The target is the addiction module antitoxin RelB from Geomonas, possibly a single domain of it: MGLLDQLRETARSQHDAVGLPAWLVEDILALCAAPSLTEGRTELLGLLLRQVEEFDSYAGAGCFGDSVSAATIEGTLNRLRGH

The starting binder is a nanobody, numbered sequentially along its chain: QVQLQESGGGLVQAGGSLRLSCAASGTDRPINIGGWYRQAPGKERELVASIFRLGRTNYADSVKGRFTISRDNAKNTVYLQMNSLKPEDTAVYYCAVRLVRATRDTPFVIYWGQGTQVTVSS

The two are predicted to dock like this:
Amino acid sequence: MGLLDQLRETARSQHDAVGLPAWLVEDILALCAAPSLTEGRTELLGLLLRQVEEFDSYAGAGCFGDSVSAATIEGTLNRLRGH
Amino acid sequence: QVQLQESGGGLVQAGGSLRLSCAASGTDRPINIGGWYRQAPGKERELVASIFRLGRTNYADSVKGRFTISRDNAKNTVYLQMNSLKPEDTAVYYCAVRLVRATRDTPFVIYWGQGTQVTVSS
């Protein structure tokens, strides 16, 4: 399974399982449909995938300091979009 | 009532191995994040290892290569395999879990085990 396919499936799964915000899921899906933003960006896409896999809606609010917030995911997404 | 059942601690000589387990019972909700903290006397509690629902794992630098965290989703259980144990691994080990949400309004809760003593003699 390719990295973009993994990103799409993981974003949808994390929305259902742990509340990854819908607006962030939509932005990830849009990124995956934009070859101009993803071509040649395997390392940054890999980071995005890892961050989505480690998402928790309460990241930073208690234990599991290695969990990832929506803000961190958005930051990586913005890097892919050239921001 | 969600409960964590910890087992597997004890006394072992340096270089030995132990396997800790932590089973979440009283719920249908899968473990989203499971992990082990440890606390030695006079020290702060530290995260030793964690495992996420989709299989990602993280480890403290002091245990990388010696400890392996794993999960059995059918049993809603996480395991910590501790190999090449050293006296400095001596601590009380606490399982901690976050469960998959039941509803969009599921409150923030971290479930903690009662703690399991691990003692590594030189």

The site combines helical residues of the target, including Gln14, Ala17, Val18, Arg50, Glu53 and Glu54, with a loop bearing Asp56, Tyr58, Cys63, Phe64 and Asp66. All structures and outcomes are computed, and none has been checked by experiment. Each variant is compared with the template, the best design so far, and mutations are always in the binder.

The first variant has tyrosine in place of both Leu54 (CDR2), which packs on the target's Gln14 and Glu53, and Phe108 (CDR3), which rests on its Tyr58. The pair is predicted to be harmful. Tyr108 gains a hydrogen bond to the target's Asp56, but the binder's Asn32 loses its own, and Tyr54 trades Gln14 for Thr10. The larger side chains may unsettle their neighbours.

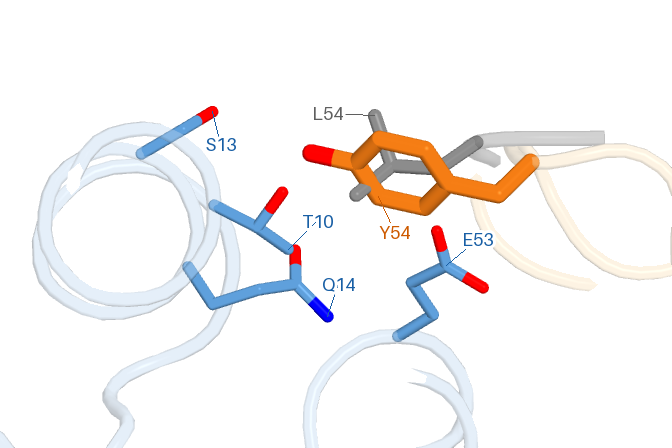
Tyrosine in place of Leu54 near the target's Thr10, Gln14 and Glu53, with the old side chain gray, the new one orange and the target blue. These views use one predicted model apiece and draw its polar contacts as dashes; the text follows the consensus of the predictions, so the two can differ.

Leucine in place of Val100, a CDR3 contact with the target's Ala17, is combined with proline in place of Phe108. This variant underperforms in silico. Pro108 still meets Tyr58, but Leu100 only grazes the target and the binder's Arg98 leaves Phe64, suggesting a distorted CDR3.

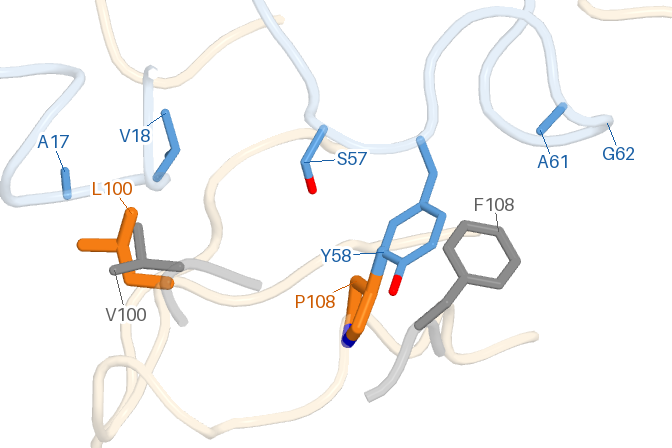
Proline in place of Phe108 and leucine in place of Val100, with the target's Ala17, Val18 and Tyr58.

In CDR2, Phe52 covers the target's Glu54, Asp66 and Ser67, while Arg56 forms a salt bridge with its Glu53. Lysine in place of Phe52 with aspartate in place of Arg56 is predicted to be strongly deleterious. No reliable pose emerges, plausibly because the ring is gone and a carboxylate now faces glutamates.

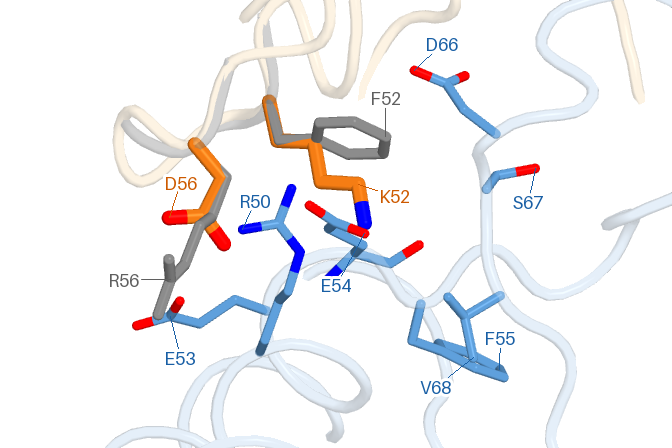
Lysine in place of Phe52 and aspartate in place of Arg56, overlaid on the template pose near the target's Glu53, Glu54 and Asp66.

Phenylalanine in place of Val97, which scarcely reaches the target's Phe64, accompanies methionine in place of Arg101, which hydrogen-bonds to the backbone of its His15 and Ala17 and packs on Val18. The variant outperforms in silico and becomes the template. Met101 keeps the Ala17 backbone bond and packs along Ala17, Val18 and Gly19, a nonpolar patch that may suit it. Phe97 remains peripheral, although its contribution cannot be separated.

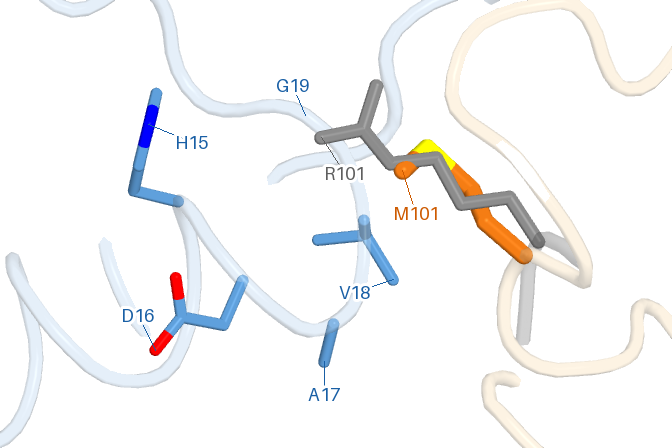
Methionine in place of Arg101, beside the target's His15 to Gly19.

Threonine in place of Leu54 and lysine in place of Arg56 alter both CDR2 contacts with the target's Glu53. The combination is predicted to be very harmful, leaving the pose uncertain. Since lysine preserves the charge, reduced packing by the short threonine is a possible cause.

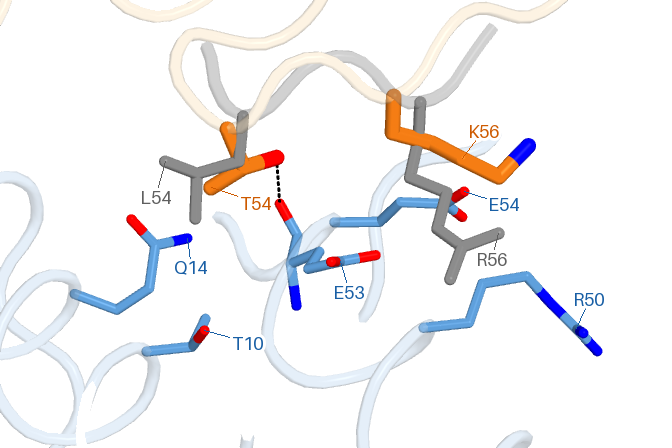
Threonine in place of Leu54 and lysine in place of Arg56, near the target's Gln14, Arg50 and Glu53.

Gly35 (CDR1) lies just within reach of the target's Phe64, and Ile110 (CDR3) packs on its Cys63. With aspartate in place of Gly35 and threonine in place of Ile110, the design badly underperforms in silico. It has no convincing pose, perhaps because a charge is crowded against the Phe64 ring.

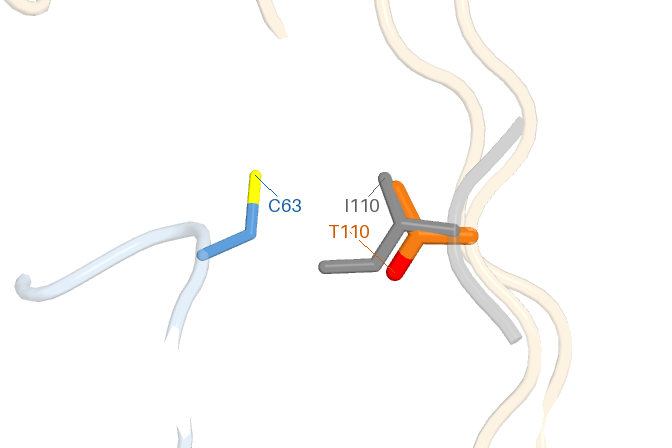
Threonine in place of Ile110, overlaid on the template pose beside the target's Cys63.

Aspartate in place of Ile110 comes with lysine in place of Arg53, a CDR2 residue that hydrogen-bonds to the target's Gln14. The change is predicted to be neutral, and the template stays. Lys53 merely packs on Ala17 and Val18, while Asp110 bonds to the Cys63 backbone, so gains may offset losses. This tolerance at position 110 points toward Asp35 as the previous variant's problem.

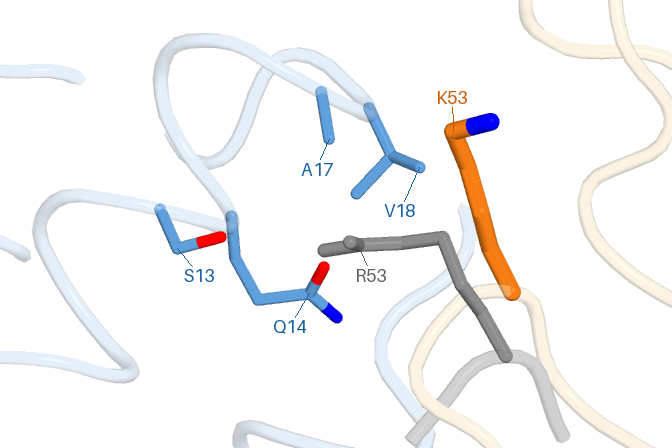
Lysine in place of Arg53, with the target's Ser13, Gln14, Ala17 and Val18.

Glycine in place of Ile33 (CDR1), which packs on the target's Asp56 and Phe64, is paired with aspartate in place of Val100, next to its Ala17. The predicted effect is severely deleterious. No dependable pose is found, probably because nonpolar contact is sacrificed at both positions.

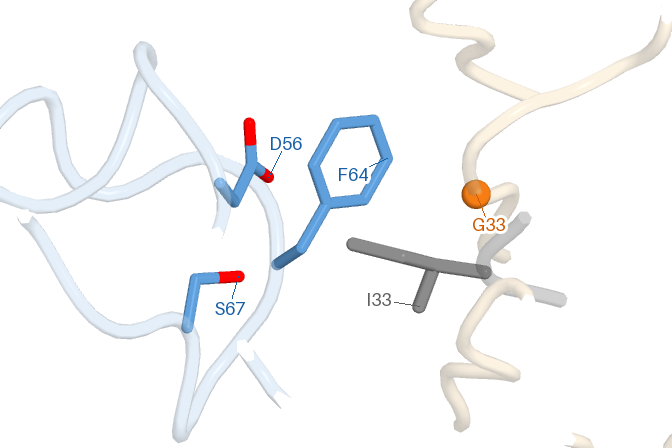
Glycine in place of Ile33, near the target's Asp56, Phe64 and Ser67.

Another variant carries leucine in place of Gly34, on the fringe of the target's Phe64, and lysine in place of Leu54, against its Gln14 and Glu53. It underperforms by a wide margin in silico, with no settled pose. Leu34 may lack room, and a charge complementary to Glu53 does not rescue the pair.

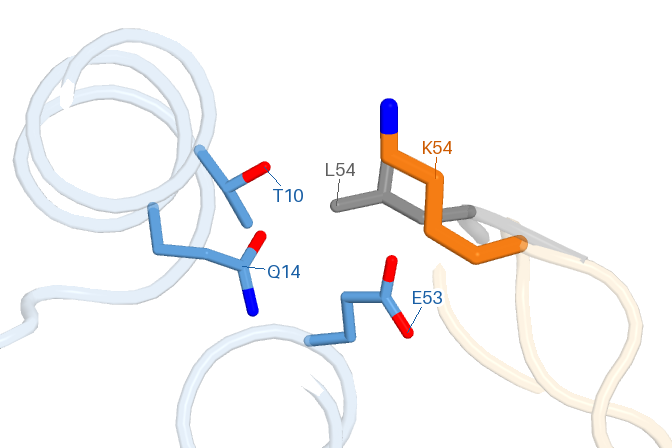
Lysine in place of Leu54, near the target's Thr10, Gln14 and Glu53.

The binder's Ser50 (CDR2) hydrogen-bonds to the target's Asp66. Tyrosine in place of Ser50, together with leucine in place of the salt-bridging Arg56, is predicted to be highly harmful. The complex cannot be placed reliably, which could reflect crowding, the lost charge or both.

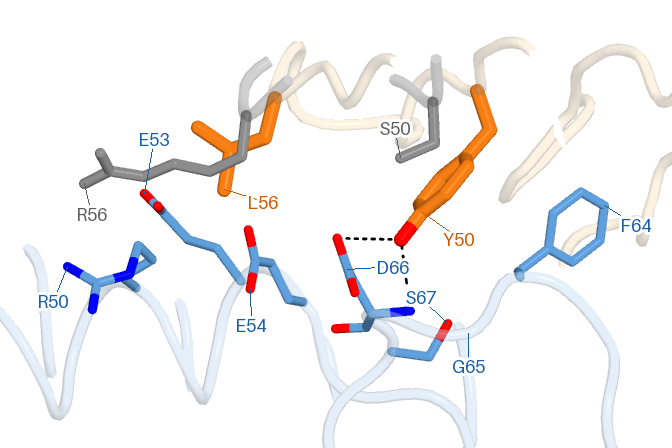
Tyrosine in place of Ser50 and leucine in place of Arg56, with the target's Glu53, Phe64 and Asp66.

In CDR1, phenylalanine in place of Asn32, which touches the target's Val18, joins threonine in place of Ile33, which spans its Asp56 and Phe64. The variant underperforms sharply in silico. Phe32 reaches Val18 and Asp56, while Thr33 retains only Phe64. A ring may be a poor substitute for an amide beside Asp56, and threonine offers less nonpolar surface.

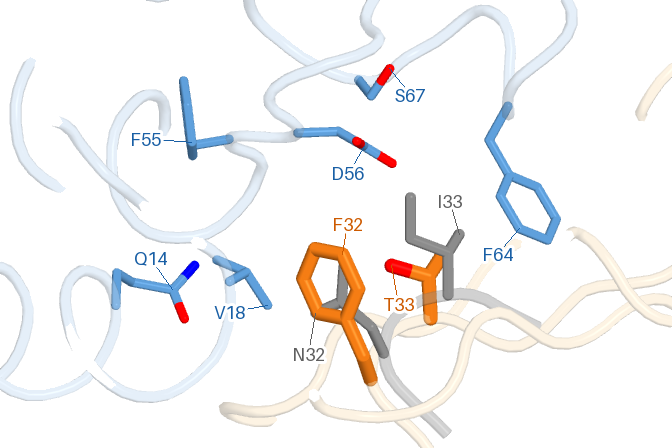
Phenylalanine in place of Asn32 and threonine in place of Ile33, with the target's Val18, Asp56 and Phe64.

Valine in place of Asn32 and tryptophan in place of Phe108 alter the contacts with the target's Val18 and Tyr58. They are predicted to be strongly deleterious. Both contacts survive and Trp108 bonds to the target's Asp56, but the binder's Arg98 leaves Phe64 and its Met101 loses some packing. The bulky indole may displace CDR3.

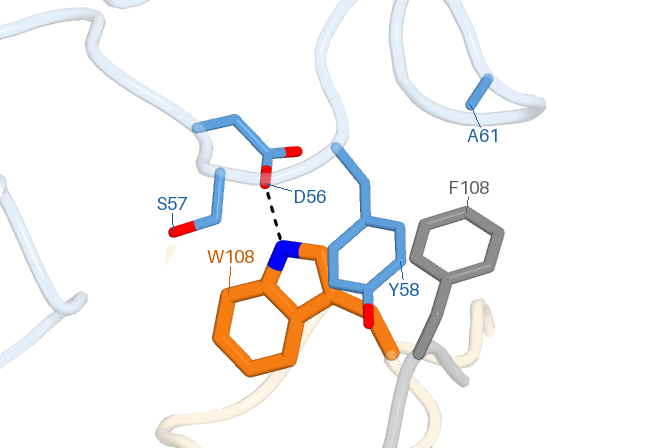
Tryptophan in place of Phe108, beside the target's Asp56 and Tyr58.

Glutamine in place of Asn32, beside the target's Val18, is combined with asparagine in place of Met101, which lies along its Ala17 to Gly19. This pair is predicted to be beneficial and is carried forward. Gln32 keeps Val18 and hydrogen-bonds to the target's Phe55 backbone, probably helped by its extra length, while the binder's Phe108 and Ile110 gain packing on Gly62 and Phe64. Asn101 hardly touches the target, so close packing there appears dispensable.

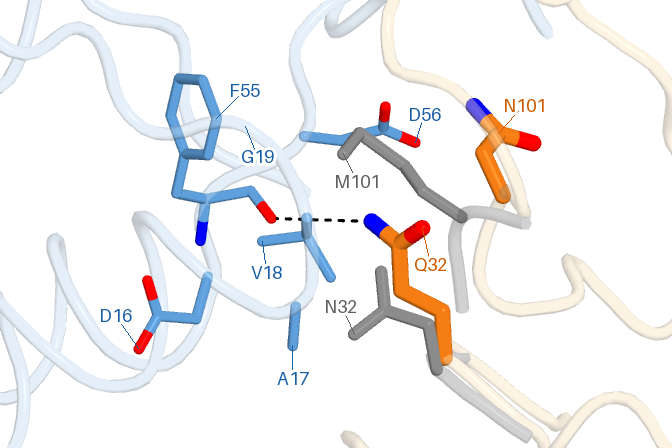
Glutamine in place of Asn32 and asparagine in place of Met101, with the target's Ala17, Val18 and Phe55.

Lysine is next put in place of both Arg56, partner of the target's Glu53, and Phe108, now on its Tyr58 and Gly62. The result underperforms in silico. Lys56 keeps the salt bridge and Lys108 finds hydrogen bonds, but packing on Gly62 and the bond from the binder's Gln32 disappear. Loss of the ring seems the likelier cause.

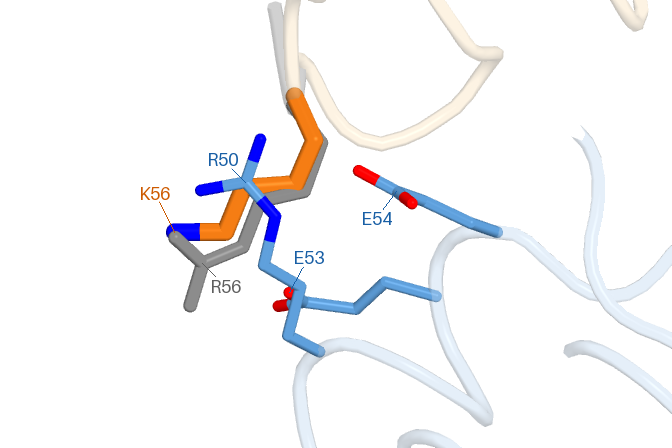
Lysine in place of Arg56, with the target's Arg50, Glu53 and Glu54.

In CDR2, Ser50 and Asn58 both hydrogen-bond to the target's Asp66, and Asn58 also bonds to its Arg50 and Glu54. Glutamate in place of Ser50 with serine in place of Asn58 is predicted to be very harmful. Glu50 bonds to the Asp66 backbone but brings like charges together, and Ser58 bonds only to Asp66. Repulsion and a thinner polar network probably both contribute.

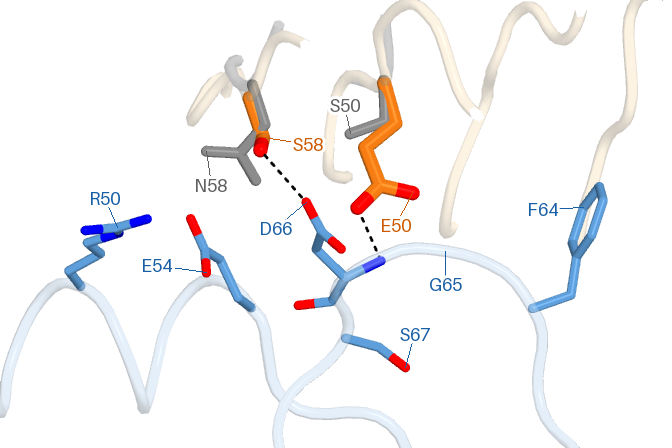
Glutamate in place of Ser50 and serine in place of Asn58, near the target's Arg50, Glu54 and Asp66.

Methionine in place of Leu54, on the target's Gln14 and Glu53, accompanies proline in place of Arg104, a CDR3 contact with its Gly19. The variant is predicted to be deleterious. Met54 exchanges Gln14 for Thr10, as tyrosine did, and Pro104 makes no lasting contact. Either loss could loosen the hold on this edge of the site.

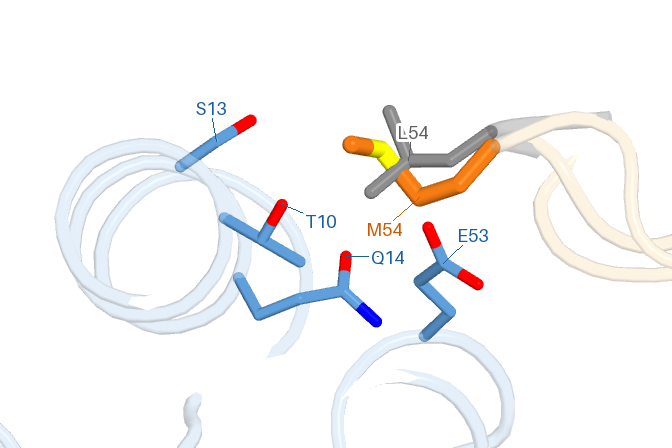
Methionine in place of Leu54, near the target's Thr10, Gln14 and Glu53.

Arginine in place of Phe52, which covers the target's Glu54, Asp66 and Ser67, is paired with leucine in place of Val100, beside its Ala17. The design underperforms greatly in silico and yields no trustworthy pose. Leu100 allowed a pose earlier, so the missing ring is the stronger suspect.

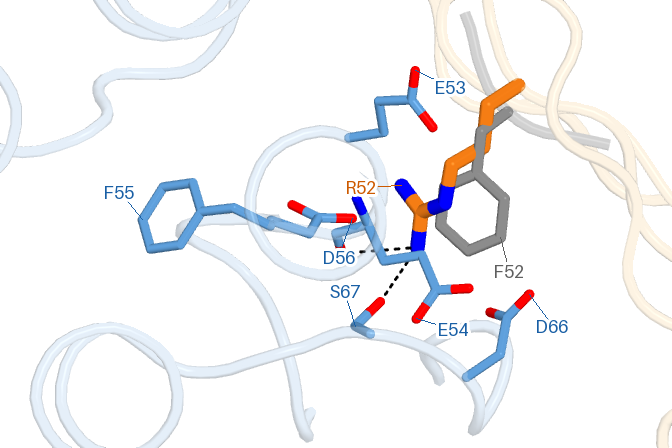
Arginine in place of Phe52, with the target's Glu54, Asp66 and Ser67.

The best design has glutamine in place of Asn32, phenylalanine in place of Val97 and asparagine in place of Arg101. It far outperforms the starting binder in silico, although its predicted interface is only moderately confident: QVQLQESGGGLVQAGGSLRLSCAASGTDRPIQIGGWYRQAPGKERELVASIFRLGRTNYADSVKGRFTISRDNAKNTVYLQMNSLKPEDTAVYYCAFRLVNATRDTPFVIYWGQGTQVTVSS

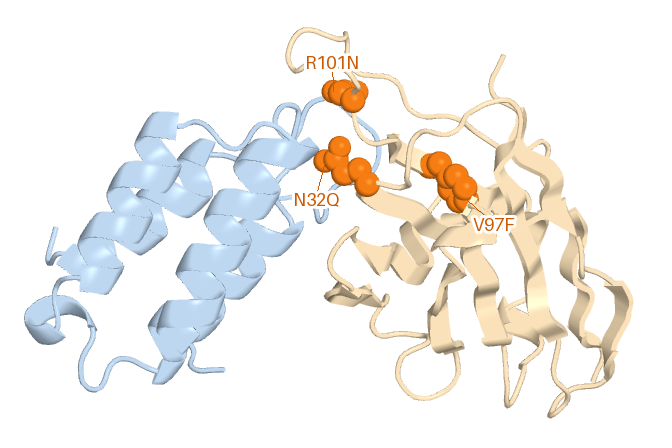
The final complex, with the target pale blue, the binder pale orange and the mutated side chains as orange spheres.

Because mutations come in pairs, preferences at single positions remain inferences. The predictions favor enclosing the target's Cys63 and Phe64 with the binder's Ile33, Tyr37, Leu47, Ala96, Ile110 and Trp112, while keeping glycine at 34 and 35. The target's acidic residues suit positive or neutral polar partners: Arg56 for Glu53, Arg98 for Asp56, and Ser50 and Asn58 for Asp66. Elsewhere in the binder, the models prefer phenylalanine at 52 and 108, leucine at 54, valine at 100 and glutamine at 32, while positions 53, 101 and 110 allow some variation. They disfavor carboxylates facing the target's acids, bulk at the binder's small residues near Phe64, and trading an aromatic contact for a charge or hydrogen bond.